A minibinder against a Flavobacteriaceae DUF4440 protein

The target was a DUF4440 domain-containing protein from Flavobacteriaceae: MVSFTTLSFGQVSNETDKKLIKNLVIESFDEIWSKLSSKNIDKYYTKDFLLLENGEVWTNDSIAKYLNKAVLEKPNPTRINTIEIIEIKVANKTAWVAYHNYATFSIDTKIVYKAHWLESATAILTDKGWKLEMLHSTPIKNE

The starting binder had 88 residues: MILKVNLSEEEIKELFELKERMKLKTEKAREDMRKFVRRIASRYVDDEDLEDEDVISLRFKHDGHDYLFIFAKDEDGDWLIRIIKNPR

On the target, the site took in a strand carrying K110, V112 and Y113, a loop from E73 to P77, and a patch of aromatic and acidic residues including W33, W58 and E53. All structures and outcomes here were computed, with no assay behind them. Each round mutated the reference, meaning the best design so far, and was compared with it.

Round 1. The mutations were L to K at position 68 and R to E at position 88, and predicted binding was greatly weakened. Binder L68 had rested on target Y113, while R88 had lain against target W33 and W58 and paired with target E53. The variant had no reliable pose. Charging a hydrophobic contact and facing an acid with another acid were both plausible causes.

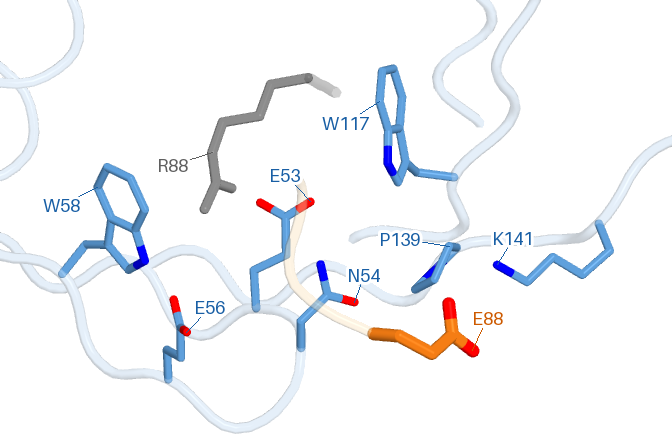
R to E at position 88, laid onto the reference pose near target E53, E56 and W58, with the old side chain gray, the new one orange and target residues blue. The close-ups each come from a single predicted structure, whose polar contacts are dashed; the text goes by what most predictions agree on, which may be fewer bonds.

Round 2. According to the model, H to N at position 65 with N to D at position 86 likely had little effect on binding. Binder residue 65 lost a glancing contact with target E56, and residue 86 lost its hydrogen bond to target N54. Neither interaction seemed essential, and the reference stayed.

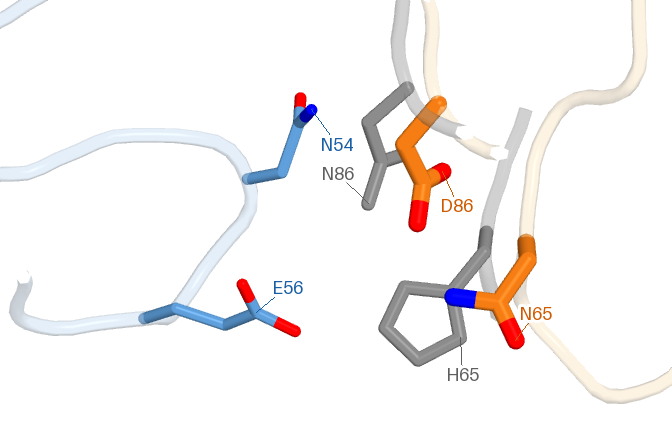
N to D at position 86 and H to N at position 65, with target N54 and E56.

Round 3. The variant with R to E at position 82 looked like a worse binder in the prediction. The arginine had packed along the target loop, forming a salt bridge with E73 and a hydrogen bond to the P75 backbone. The variant's placement was uncertain, but glutamate could supply neither bond and would probably repel E73.

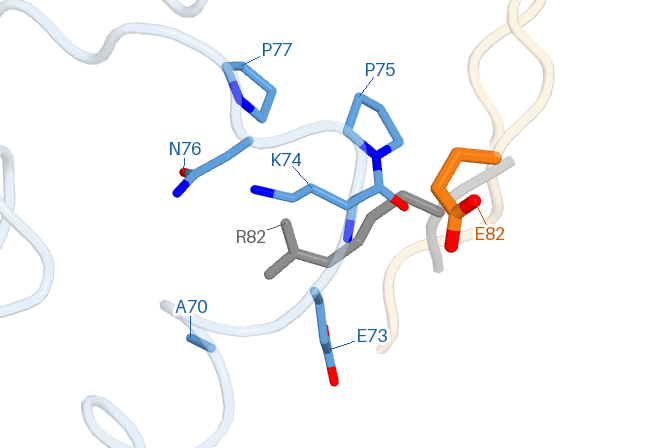
R to E at position 82, with target E73, K74 and P75.

Round 4. For R to Q at position 88, the prediction was weakened binding, with no dependable pose. Glutamine is polar but lacks the charged guanidinium that suits target E53 and the rings of W33 and W58. This single mutation showed that the arginine mattered in its own right.

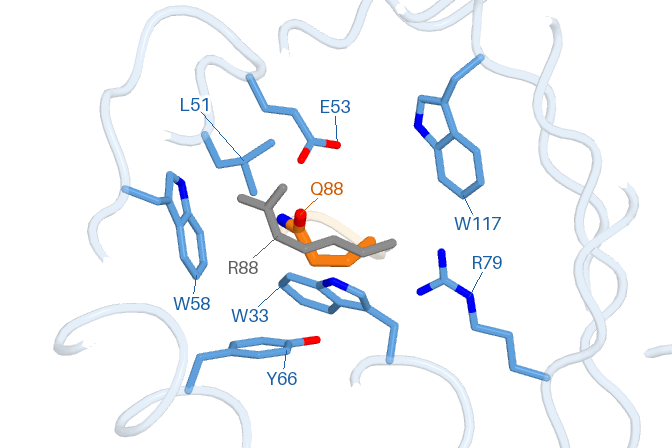
R to Q at position 88, with target W33, E53 and W58.

Round 5. The model indicated that I to A at position 70 with R to T at position 88 likely diminished binding. Binder I70 had packed against target V112, and threonine lacked the reach and charge that R88 brought to the tryptophan patch. With two shortened side chains and no settled pose, the loss could not be apportioned.

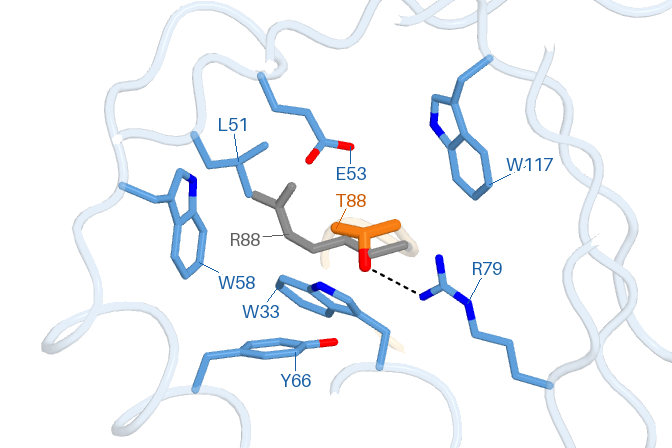
R to T at position 88, with target W33, E53 and W58.

Round 6. The variant with R to I at position 59 looked like a far better binder in the model and became the reference. Both side chains packed on target Y113, but a compact, strand-favoring hydrophobe probably suited that ring better than a flexible cation. Binder S57 and N86 gained packing on target V112 and N54, respectively, while binder I2 traded target Y113 for I111.

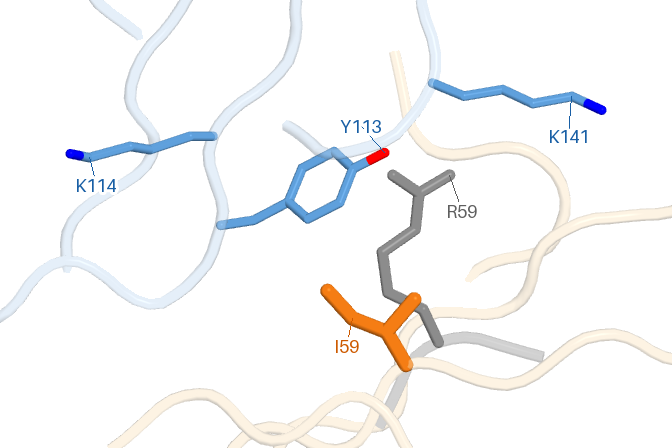
R to I at position 59, with target Y113, K114 and K141.

Round 7. The mutations were I to M at position 2 and L to E at position 80, and predicted binding was greatly improved. Methionine kept target V112 and reached Y113 in place of I111. Where L80 had only grazed target P75, E80 lay against both K74 and P75, perhaps helped by the lysine's charge. Binder E53 also gained a salt bridge to target K110, and binder V55 and R82 picked up target I107 and K74, respectively. Both mutations were carried forward, their separate contributions unknown.

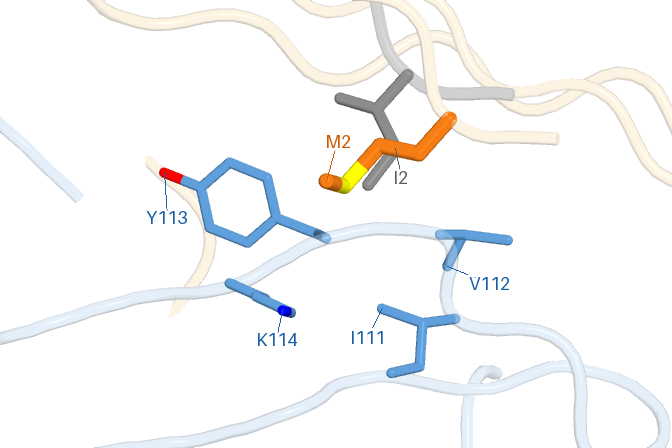
I to M at position 2, with target I111, V112 and Y113.

Round 8. By the model's account, E to D at position 53 with R to F at position 82 likely diminished binding severely. No clear pose emerged. Aspartate shortened the binder's reach toward target K110, and phenylalanine could not reproduce the arginine's polar bonds to target E73, P75 and N76. The second explanation agreed with round 3, though either could have contributed.

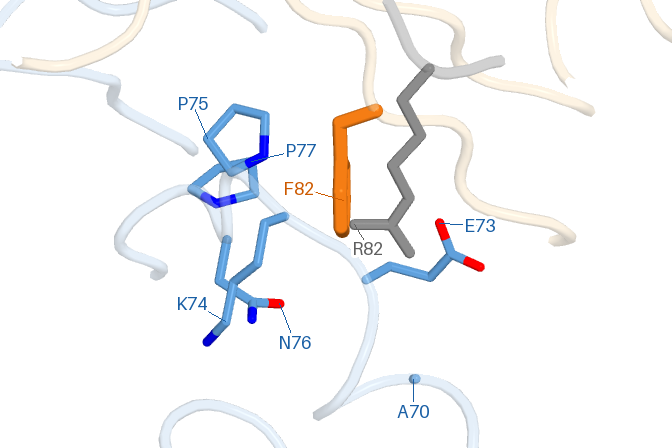
R to F at position 82, with target E73, P75 and N76.

Round 9. The variant with E to N at position 53 and I to R at position 70 was predicted to be a far worse binder and could not be placed reliably. In the reference, I70 sat against target P75, P77 and I107, a nonpolar surface presumably ill suited to arginine. Asparagine also removed the charge that had paired with target K110.

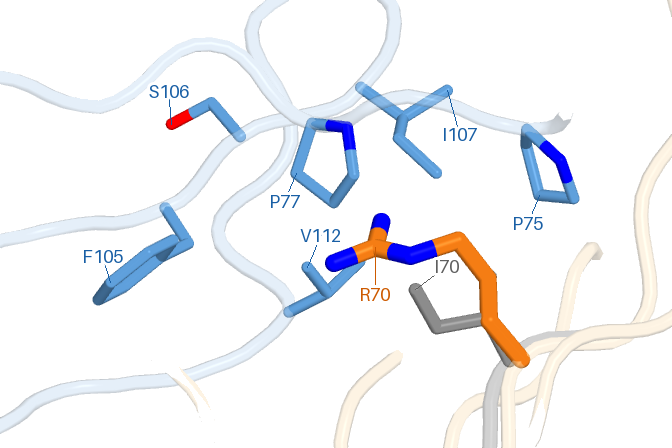
I to R at position 70, laid onto the reference pose near target P75, P77 and I107.

Round 10. With D to K at position 52 and D to T at position 54, predicted binding was essentially unchanged. Binder residue 52 had no persistent contact in either form. T54 turned a marginal contact with target K110 into a hydrogen bond, while binder E53 lost its salt bridge to that lysine, possibly an even exchange. Neither mutation was kept.

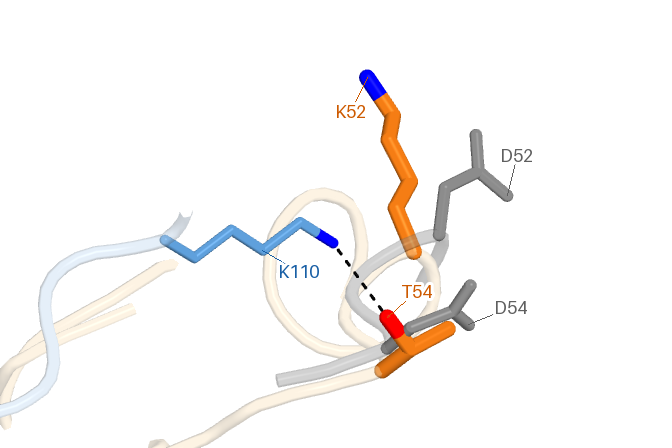
D to T at position 54 and D to K at position 52, with target K110.

Round 11. The model suggested that S to E at position 57 with P to I at position 87 likely reduced binding sharply. Binder S57 had hydrogen-bonded to the backbone of target V112, and P87 had leaned on target Y113. Glutamate may have crowded that close approach, or losing proline may have loosened the binder's tail, but there was no trustworthy pose to check.

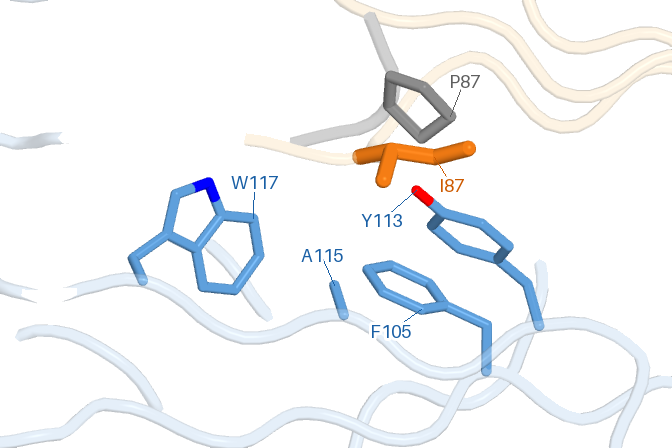
P to I at position 87, with target F105, Y113 and W117.

Round 12. The variant with N to K at position 6 and I to Q at position 59 looked like a worse binder in the model. Binder residue 6 made no lasting contact before or after, and Q59 still packed on target Y113, so the contacts did not explain the drop. A preference for a nonpolar residue at 59 would fit both this result and round 6.

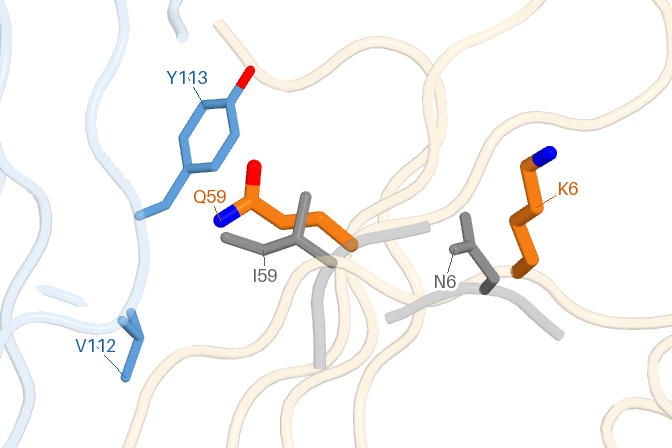
I to Q at position 59 and N to K at position 6, with target V112 and Y113.

Round 13. The mutations were D to E at position 66 and I to A at position 81, and predicted binding improved, making this the reference. Binder D66 had only brushed target Y113, whereas the longer glutamate packed against it and formed a hydrogen bond. Binder residue 81 remained at the fringe of target K74 and P75, and E80 lost its packing on P75. Neither mutation could be credited alone.

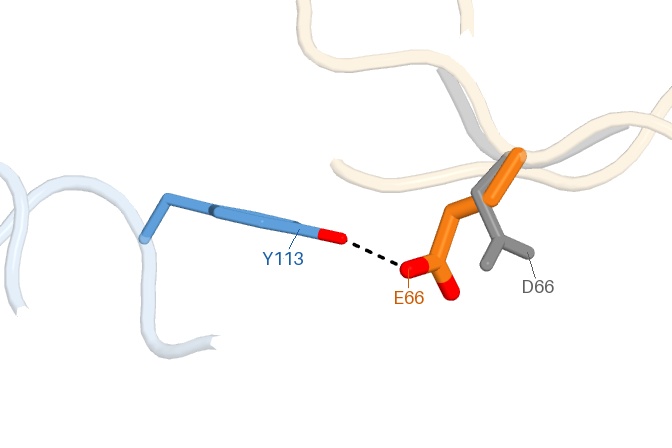
D to E at position 66, with target Y113.

Round 14. According to the model, H to N at position 65 with E to D at position 66 likely left binding about the same. Binder residue 65 held no stable contact either way, and aspartate gave up the hydrogen bond and packing with target Y113. That cast doubt on those contacts as the source of the previous gain and left open a role for binder A81. The reference kept H65 and E66.

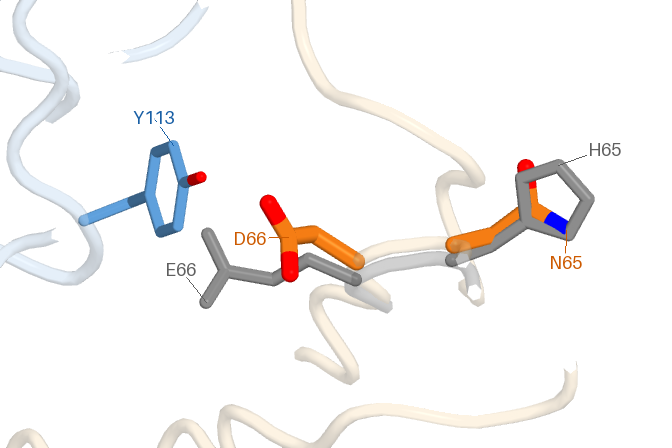
E to D at position 66 and H to N at position 65, with target Y113.

Round 15. The variant with M to L at position 2 was predicted to be a worse binder. Leucine held target V112 but lost Y113, suggesting that methionine's unbranched length offered a reach that leucine, like isoleucine after round 6, lacked. Farther off, binder A72 gained packing on target P75, and the backbone of binder R88 lost its hydrogen bond to target R79.

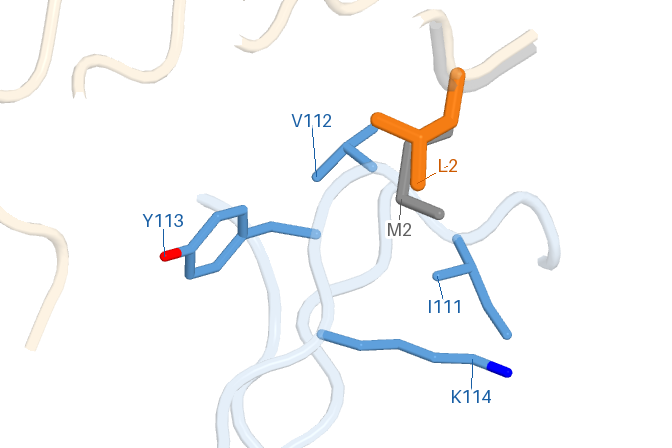
M to L at position 2, with target V112 and Y113.

Round 16. For V to Y at position 55, the prediction was weakened binding. Valine had fitted against target I107 and K110, whereas tyrosine kept K110 and exchanged I107 for V112. The ring was perhaps too bulky to sit where valine had.

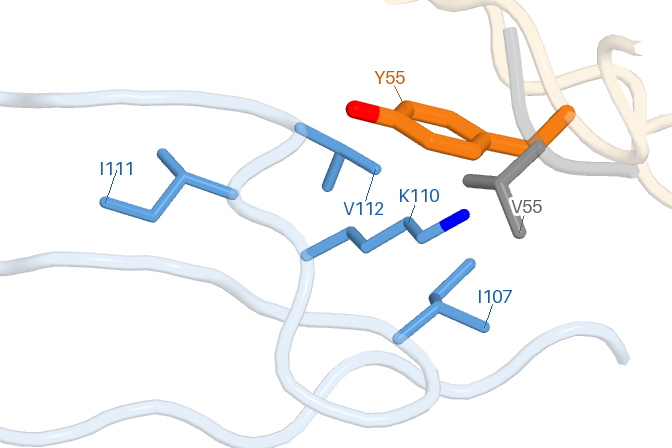
V to Y at position 55, with target I107, K110 and V112.

The best design overall came from round 13 and was predicted to bind far better than the start. It differed by carrying M2, I59, E66, E80 and A81: MMLKVNLSEEEIKELFELKERMKLKTEKAREDMRKFVRRIASRYVDDEDLEDEDVISLIFKHDGHEYLFIFAKDEDGDWEARIIKNPR

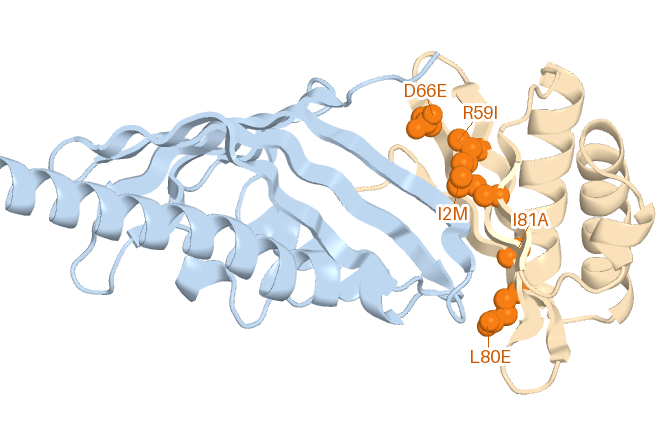
The final complex, with the target pale blue, the binder pale orange and side chains that differ from the start as orange spheres.

The predictions favored a binder that surrounded target V112 and Y113 with nonpolar side chains. Isoleucine at binder position 59 and methionine at 2 had the clearest support, and valine was preferred to tyrosine at 55. Binder L68 and P87 on target Y113, a small hydrogen-bonding serine at 57, and hydrophobic I70 against target P75, P77 and I107 also appeared worth keeping, although each was changed only in a pair.

The predictions also favored two binder arginines: R82 along the target's E73 to P75 loop, and R88 among target W33, W58 and Y66, paired with target E53 and E56. Binder E80 and A81 arrived in improved designs without being isolated, while positions 52, 54, 65, 66 and 86 tolerated the changes tried. The changes to avoid, on this modelling, were replacing either arginine, putting charged or polar groups at the hydrophobic contacts of 59, 68 and 70, and adding bulk at 55 or, less certainly, 57.